# Antibody replacements against a Fusobacterium DUF4296 protein

The target is a DUF4296 domain-containing protein from Fusobacterium.

Target sequence: MKKISLIFILIFSISFSYHECKGTLKEDMEYLTLNLEVAQFFKREGINDCNIKYLKKSMESYKISQDILDHIENWHKNQLLINESYSELSLIQDNINESIENIENILNRFKKIDI

Starting Fv, with its heavy (HC) and light (LC) chains each numbered sequentially: VH: DVQLQESGPSLVKPSQTLSLTCSVTGDSISTLGWSWIRKFPGNRLEYMGYVWLKISTFYNPSLKSRISITRDTSKNQYYLDLNSVTTEDTATYYCANFFLSYWGQGTLVTVSA VL: DIVLTQSPATLSVTPGNSVSLSCRASQSVEDFLHWYQQKSHESPRLLIKFADILSSGIPSRFSGSGSGTDFTLSINSVETEDFGMYFCQQAYTSLFTFGGGTKLEIK

A model of the two together, with the target as the first chain:
Amino acid sequence: MKKISLIFILIFSISFSYHECKGTLKEDMEYLTLNLEVAQFFKREGINDCNIKYLKKSMESYKISQDILDHIENWHKNQLLINESYSELSLIQDNINESIENIENILNRFKKIDI
Amino acid sequence: DVQLQESGPSLVKPSQTLSLTCSVTGDSISTLGWSWIRKFPGNRLEYMGYVWLKISTFYNPSLKSRISITRDTSKNQYYLDLNSVTTEDTATYYCANFFLSYWGQGTLVTVSA
Amino acid sequence: DIVLTQSPATLSVTPGNSVSLSCRASQSVEDFLHWYQQKSHESPRLLIKFADILSSGIPSRFSGSGSGTDFTLSINSVETEDFGMYFCQQAYTSLFTFGGGTKLEIK
């Protein structure tokens, strides 16, 4: 793997970033929320300032958020069923998908301008 | 542009519940987390928590038995309820977006007998 | 809780001079450190996000630096509108915490 997942890095590096694959649903949702909000923040600022670096950082944060969401769905499935939380996770998944697509479209337009 | 405005009482008696409303314009509150912060006399800022989804709502542990943050997406409003207030809860209360880049004007709430 | 210690508590400066404000975290917050200005009777205003990124609409005389535990807000050629309180805030964990503030006042 060219890039080590955030979860894998945290297990082996005693990191202060995202974090442990052994978190509770609440802890994992907090980390997901932090990463989503970072992604949204840089998306908004990247669009407002026409800043490619911010848009790329936003994309990275959305991809990290996707990894966290996948982890939540794999490791907390029973708690999600008990709490009837799938509709909320579906909204989060839609946000991630729409945002990645939007950023990719914008970044592709910048590549055309550079060429 | 995102705009936030706090509303509610400016005076609350001890042991009552402090209830505030934040009205948001220029963005939907359903897609992101939304925060409450307070500033005590003496310029100390305290993060109170945020609301987004039921499973993604957060409360400051120091307030967790007394605080509730809820939302009404049809009104594009979210709410702070702080139970069992004391004079130590006298502060200016702010609503803000999740990363605190857009703030309301603040509302001073005095807790006094 | 992550404690942010700001120094100095008060900084007196003549307009036109440059200043630096310090924020030290009790543990690493990486680059998840933001700076706010609050003038009298106003709400906090985001100046610097993620340690060194100038917020939209903020004059270029403001800059931020640092990572981990030690952070600096710099104001090059202070103007009269810059006087007020300055706060650092960490967003490394969901329990955001603020520094105690630095008051920037006219000398």

All structures and outcomes here are computed, and none has been checked by experiment.

## Loops facing the target's helices

What does HC G33A with LC S94A do? HC Gly33, in CDR-H1, hydrogen-bonds through its backbone to target Glu37, while LC Ser94, in CDR-L3, grazes target Glu30 and Leu34.

The mutant comes out about level in the prediction, so the starting design remains the incumbent. HC Ala33 keeps the bond, which needs no particular side chain, and LC Ala94 only brushes target Glu30.

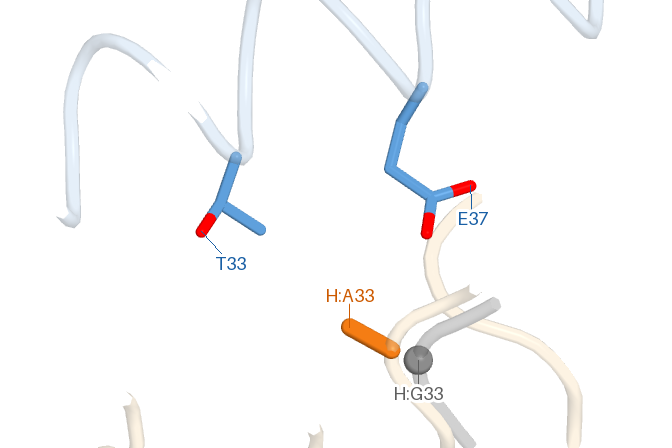
HC G33A beside target Thr33 and Glu37, with the old side chain gray, the new one orange and target residues blue. Each close-up shows one of several predicted models, with close polar atoms joined by dashes; some don't hold up in repeat predictions, and the text doesn't count them.

How does HC I55R with LC Y92D fare? HC Ile55, in CDR-H2, rests on target Met29 and Ser85, and LC Tyr92 lightly touches target Ser17, His19 and Leu34.

This pair falls far behind in the prediction, with no reliable pose. Both replacements put charge where an uncharged side chain sat, and arginine may suit the surface of target Met29 poorly.

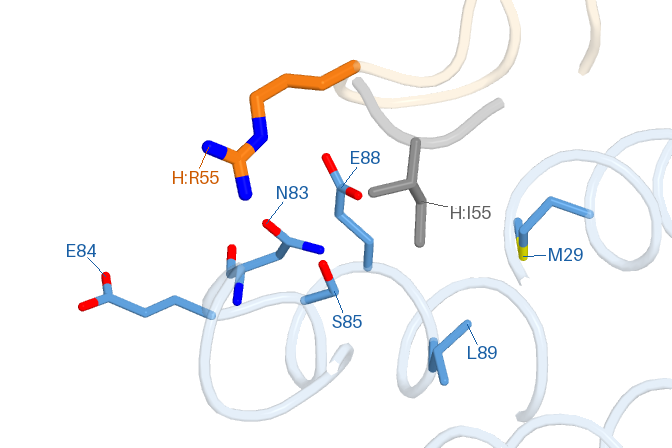
HC I55R laid onto the incumbent's pose, near target Met29, Ser85 and Glu88.

What about HC I55Y with LC F50L+I53L? Besides HC Ile55, this alters CDR-L2, where LC Phe50 lies against target Val38, Phe41 and Phe42, and LC Ile53 against target Phe42 and Tyr54.

It comes out far behind, and the model cannot place it confidently. Tyrosine may crowd the isoleucine's site, or leucine may cover the aromatic patch less well than phenylalanine.

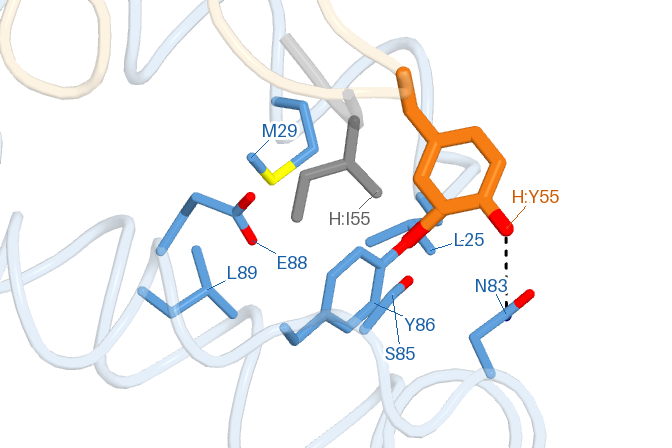
HC I55Y among target Leu25, Met29, Ser85 and Tyr86.

Where does HC F99M with LC S28Y+I53L land? HC Phe99, in CDR-H3, covers target Glu37, Val38 and Phe41. LC Ser28 has no lasting contact, and LC Ile53 meets target Phe42 and Tyr54.

The prediction puts it roughly level, and the incumbent stays. In a shifted pose, HC Met99 retains target Glu37 and Phe41, LC Leu53 keeps both partners, and LC Tyr28 finds none. Leucine seems tolerated at LC 53, pointing to the other replacements in the previous mutant.

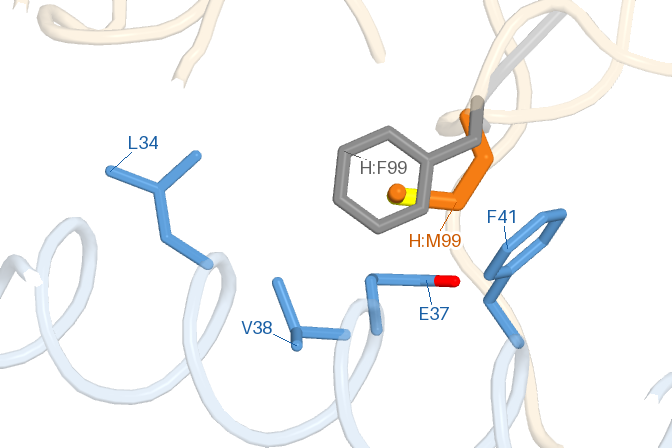
HC F99M beside target Glu37, Val38 and Phe41.

## The heavy-chain loops

What follows from HC L32H+K54S+F99L? HC Leu32 leans on target Glu37 and Gln40, the HC Lys54 backbone bonds to target Glu88, and HC Phe99 covers target Glu37, Val38 and Phe41.

The mutant comes out ahead in the prediction and becomes the incumbent. HC Ser54 adds a second hydrogen bond to target Glu88, HC Leu99 holds target Glu37 and Phe41, and HC His32 only skims its neighbours. The pose shifts, losing salt bridges to target Arg44 and Glu45 but gaining hydrogen bonds from HC Trp52 to target Glu37 and HC Ser56 to target Thr33. The new bonds may explain the gain, though no single replacement is isolated.

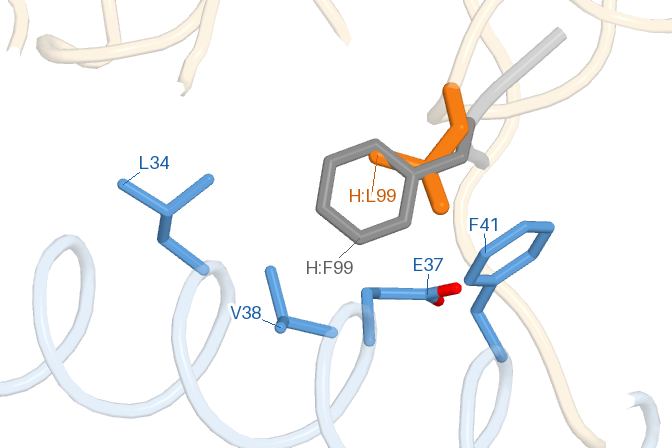
HC F99L near target Glu37, Val38 and Phe41.

How does HC T57R+L99K with LC S94D compare? The HC Thr57 backbone bonds to target Lys26, HC Leu99 sits on target Glu37 and Phe41, and LC Ser94 grazes target Glu30.

With no dependable pose, it ends far behind. Arginine could be repelled by target Lys26 and aspartate by target Glu30, while lysine brings charge to a phenyl ring.

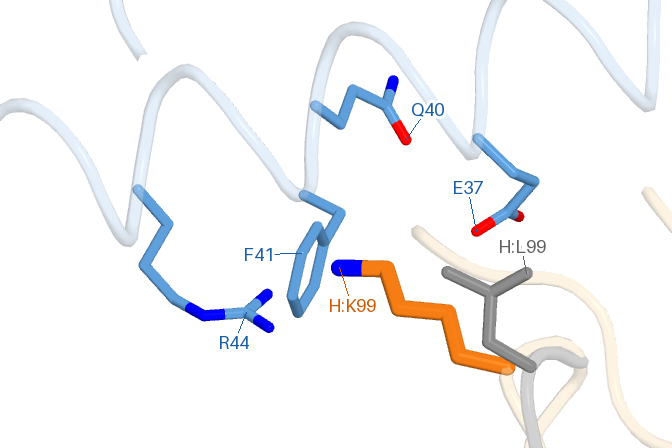
HC L99K overlaid on the incumbent's pose, near target Glu37 and Phe41.

And HC S54R+T57F+F98W? HC Ser54 bonds to target Glu88, HC Thr57 bonds to target Lys26, and HC Phe98 lies across target Thr33, Leu34 and Glu37.

The prediction leaves it far behind and settles on no pose. All three side chains grow, so crowding is plausible.

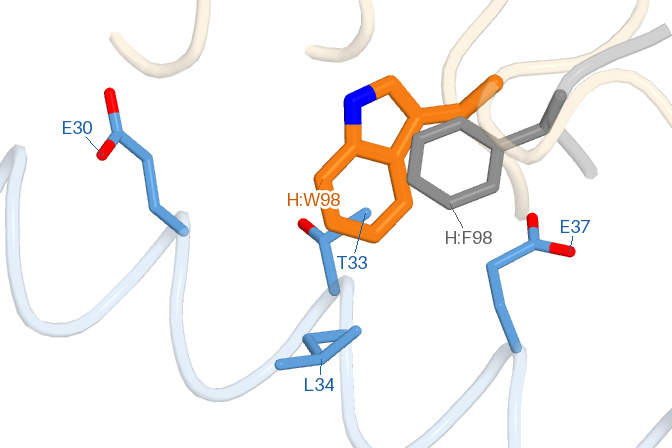
HC F98W against target Glu30, Thr33, Leu34 and Glu37.

## CDR-H1 and target Glu37 and Gln40

What does HC T31N+G33A bring? HC Thr31 just reaches target Gln40, and the HC Gly33 backbone bonds to target Glu37.

This mutant comes out ahead and takes over as incumbent. HC Asn31 makes a backbone bond to target Gln40, HC Ala33 keeps its bond, and HC His32 now both packs against and bonds to target Gln40. Although the HC Trp52 bond to target Glu37 is lost, the loop appears better seated.

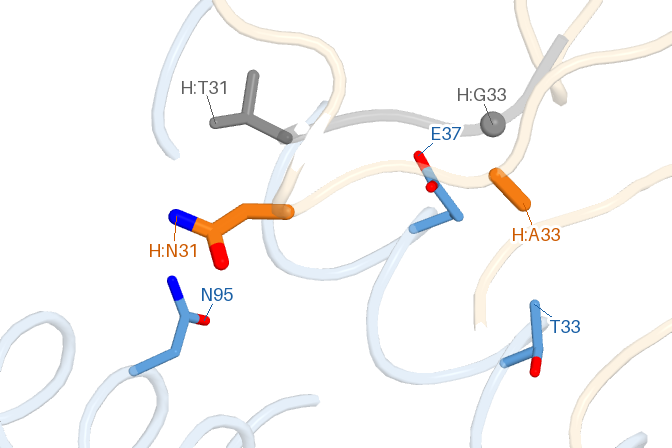
HC T31N+G33A with target Thr33, Glu37 and Asn95.

How does HC H32R with LC E30S+K49V do? HC His32 packs against and bonds to target Glu37 and Gln40. LC Glu30 brushes target Ile11, and framework LC Lys49 rests on target Phe41.

It comes out behind in the prediction. LC Val49 still meets target Phe41 and LC Ser30 has no steady partner. The pose moves, HC Arg32 keeps only a bond to target Gln40, and HC Asn31 loses its own. Arginine may be too long to stand in for the compact ring.

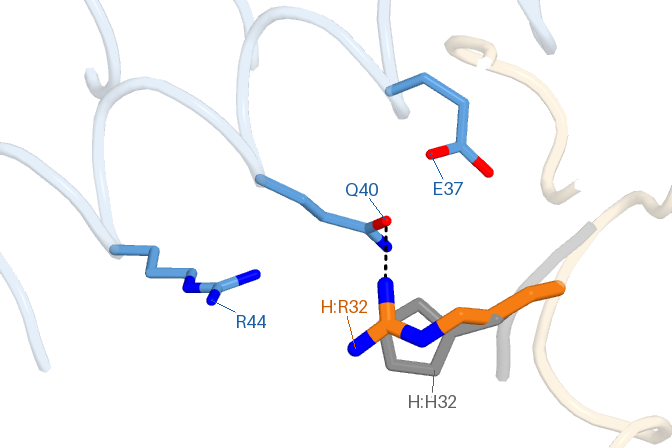
HC H32R near target Glu37, Gln40 and Arg44.

What happens with HC L99F and LC F32D+S94N? HC Leu99 touches target Glu37 and Phe41, LC Phe32 has no steady partner, and LC Ser94 grazes target Glu30.

The mutant finishes far behind. Yet HC Phe99 regains target Val38 and LC Asn94 bonds to target Glu30, so the contacts do not explain the drop. LC Asp32 makes no contact, but its charge might be unwelcome near a nonpolar surface.

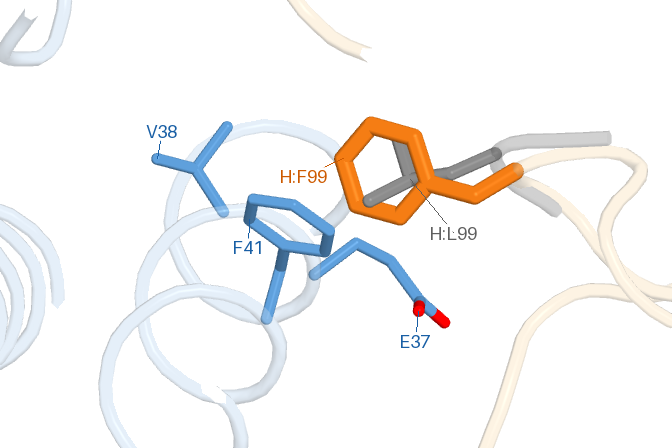
HC L99F beside target Glu37, Val38 and Phe41.

Where does HC H32E+S54R with LC F96Y stand? HC His32 engages target Glu37 and Gln40, HC Ser54 bonds to target Glu88, and LC Phe96 has no stable contact.

The prediction places it behind the incumbent. HC Glu32 gains a salt bridge to target Arg44 but sits close to the like-charged target Glu37. HC Arg54 loses the bonds to target Glu88, and LC Tyr96 adds no contact. Repulsion and lost bonds probably outweigh the bridge.

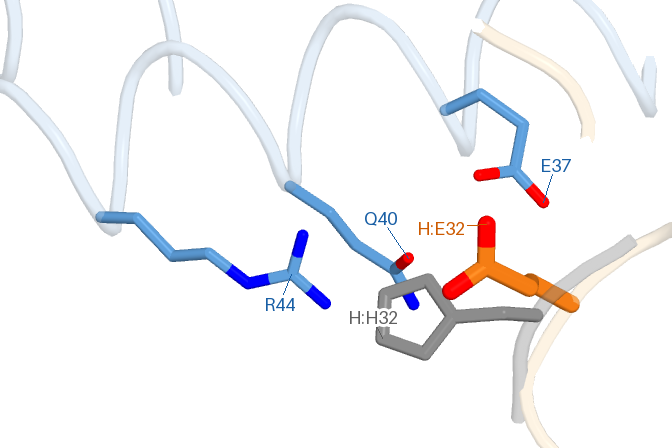
HC H32E among target Glu37, Gln40 and Arg44.

What comes of HC H32K+F98N with LC S94R? HC His32 holds target Glu37 and Gln40, HC Phe98 spans target Thr33, Leu34 and Glu37, and LC Ser94 skims target Glu30.

It comes out far behind, without a trustworthy pose. Two positive charges near glutamates look attractive, but presumably cannot make up for removing two well-packed rings.

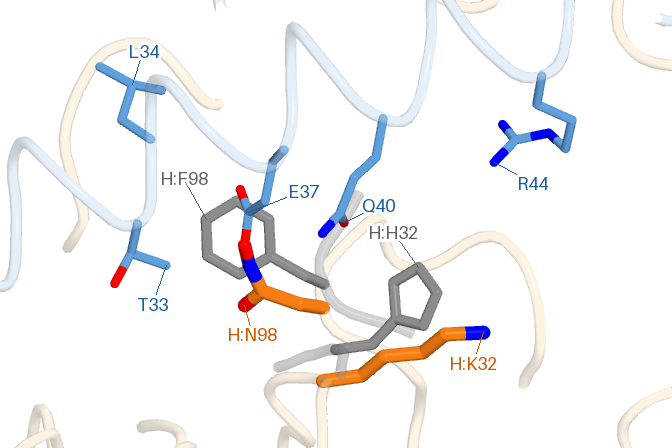
HC H32K+F98N with target Thr33, Leu34, Glu37 and Gln40.

## CDR-L1, CDR-H2 and CDR-H3

What is the effect of LC E30G+F32L? In CDR-L1, LC Glu30 barely reaches target Ile11, and LC Phe32 has no steady contact.

The pair comes out ahead in the prediction and is the new incumbent. LC Gly30 has no lasting partner and LC Leu32 merely brushes target Leu34, so contacts explain little. Shedding charge and bulk near nonpolar target residues may help.

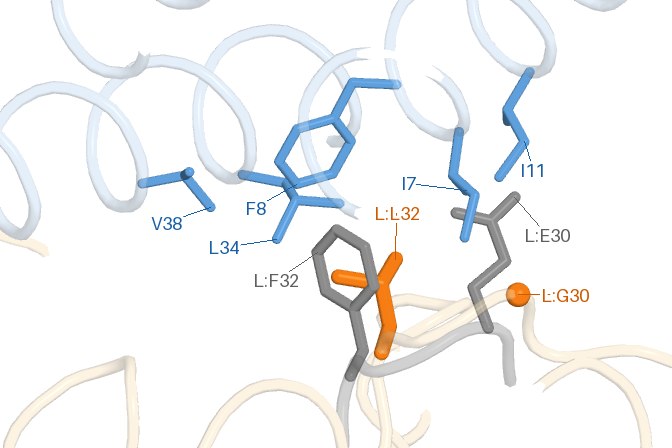
LC E30G+F32L near target Ile7, Phe8, Ile11, Leu34 and Val38.

How does HC T57D+F98L with LC Y92W turn out? HC Thr57 makes its backbone bond to target Lys26, HC Phe98 covers target Thr33, Leu34 and Glu37, and LC Tyr92 has no steady partner here.

This mutant falls behind. HC Asp57 adds a salt bridge to target Lys26, HC Leu98 keeps all three neighbours, and LC Trp92 finds none. The contacts give no clear cause, though leucine may fill the site less fully than phenylalanine.

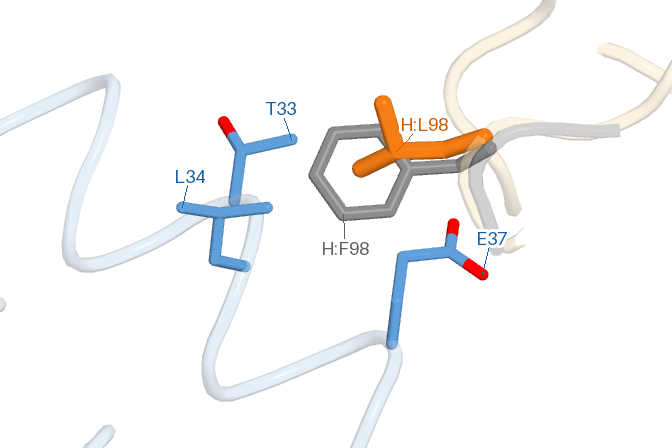
HC F98L against target Thr33, Leu34 and Glu37.

What about HC T57I+L99P? The HC Thr57 backbone bonds to target Lys26, and HC Leu99 rests on target Glu37 and Phe41.

It comes out far behind in the prediction. HC Ile57 preserves the bond, but HC Pro99 loses target Phe41. As the pose shifts, HC His32 lets go of target Glu37 and stops packing on target Gln40. Proline's constrained backbone may distort CDR-H3 and unsettle the neighbouring loop.

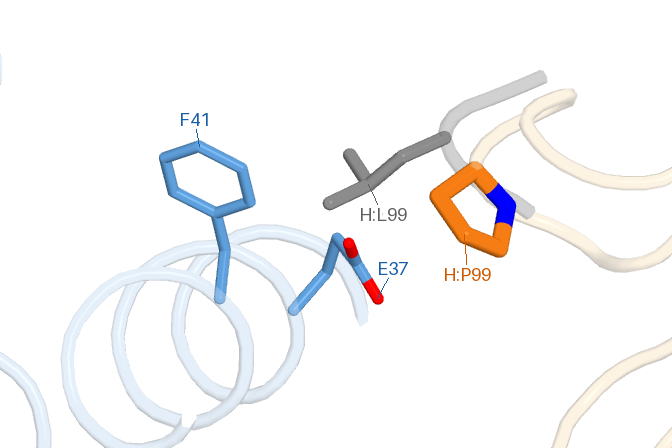
HC L99P near target Glu37 and Phe41.

How does HC S54G+F58Y+F98L compare? HC Ser54 bonds to target Glu88, HC Phe58 grazes target Lys26 and Glu30, and HC Phe98 spans target Thr33, Leu34 and Glu37.

The prediction puts this mutant far behind. HC Tyr58 changes little, but HC Gly54 loses the bonds to target Glu88, HC Leu98 loses target Leu34, and HC Ser56 no longer bonds to target Thr33. These losses probably outweigh a new salt bridge from HC Arg71 to target Glu88.

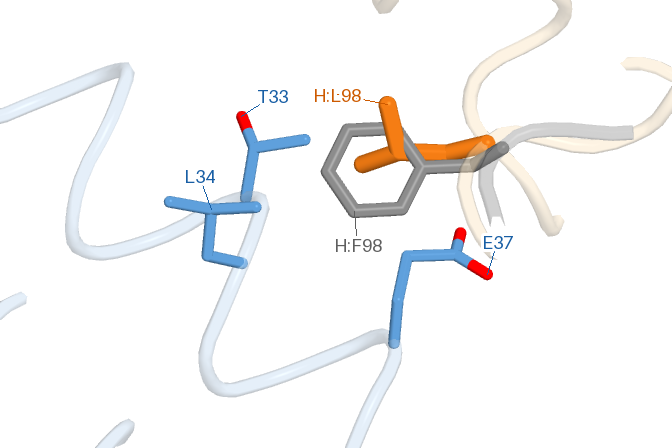
HC F98L beside target Thr33, Leu34 and Glu37.

What does HC T57I+S101D with LC F96H do? HC Thr57 has its backbone bond to target Lys26, while HC Ser101, in CDR-H3, and LC Phe96 have no steady contacts.

It comes out ahead and becomes the incumbent. HC Ile57 keeps the bond and LC His96 makes no stable contact. HC Asp101 forms a salt bridge with target Arg44, against which HC Tyr102 now packs. That pairing is the likeliest reason, though it is not tested alone. The result also points to proline as the trouble in HC T57I+L99P.

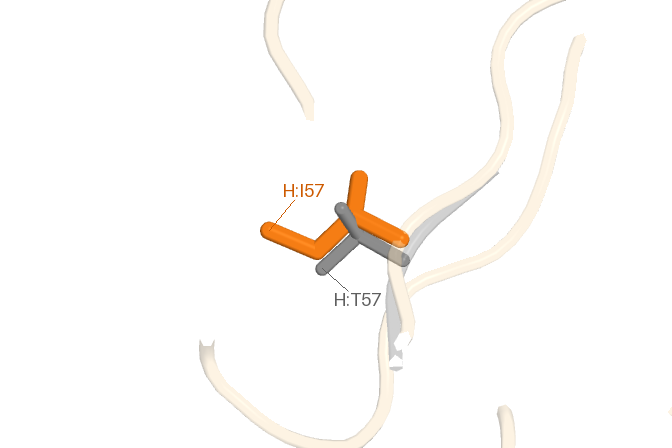
HC T57I, with no target residue close enough to be drawn.

## What the target wants

This last incumbent is the best overall, far ahead of the start in the prediction and with a confidently modelled interface. It carries HC T31N+L32H+G33A+K54S+T57I+F99L+S101D and LC E30G+F32L+F96H.

Final sequence: VH: DVQLQESGPSLVKPSQTLSLTCSVTGDSISNHAWSWIRKFPGNRLEYMGYVWLSISIFYNPSLKSRISITRDTSKNQYYLDLNSVTTEDTATYYCANFLLDYWGQGTLVTVSA VL: DIVLTQSPATLSVTPGNSVSLSCRASQSVGDLLHWYQQKSHESPRLLIKFADILSSGIPSRFSGSGSGTDFTLSINSVETEDFGMYFCQQAYTSLHTFGGGTKLEIK

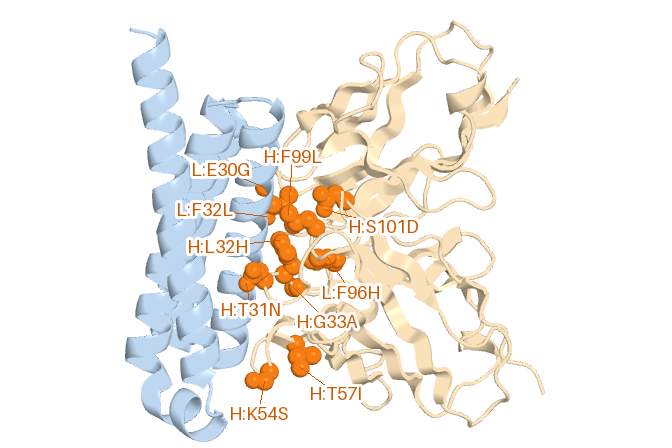
The final complex, with the target pale blue, the binder pale orange and side chains that differ from the start as orange spheres.

The predictions favor nonpolar packing along the target's helices: HC Phe98 on target Thr33 and Leu34, leucine or a similar hydrophobic residue at HC 99 on target Phe41, and LC Phe50 with an aliphatic LC 53 over target Val38, Phe42 and Tyr54. HC Trp52, Leu53 and Ile55 together cover target Met29, Leu36 and Ile92.

Around that packing, they favor compact polar side chains: HC Asn31 and His32 at target Gln40 and Glu37, HC Ser54 at target Glu88, HC Ser56 at target Thr33, and HC Asp101 opposite target Arg44. HC 33 and 57 bond through the backbone and allow some variation.

Mutants fall behind when they replace HC Ile55 or Phe98, put charge at HC 32, swap HC Ser54 for arginine or glycine, or put lysine or proline at HC 99. These replacements all come in combinations, so each warning is an inference. A new salt bridge does not guarantee a better prediction, especially when existing packing or hydrogen bonds are lost.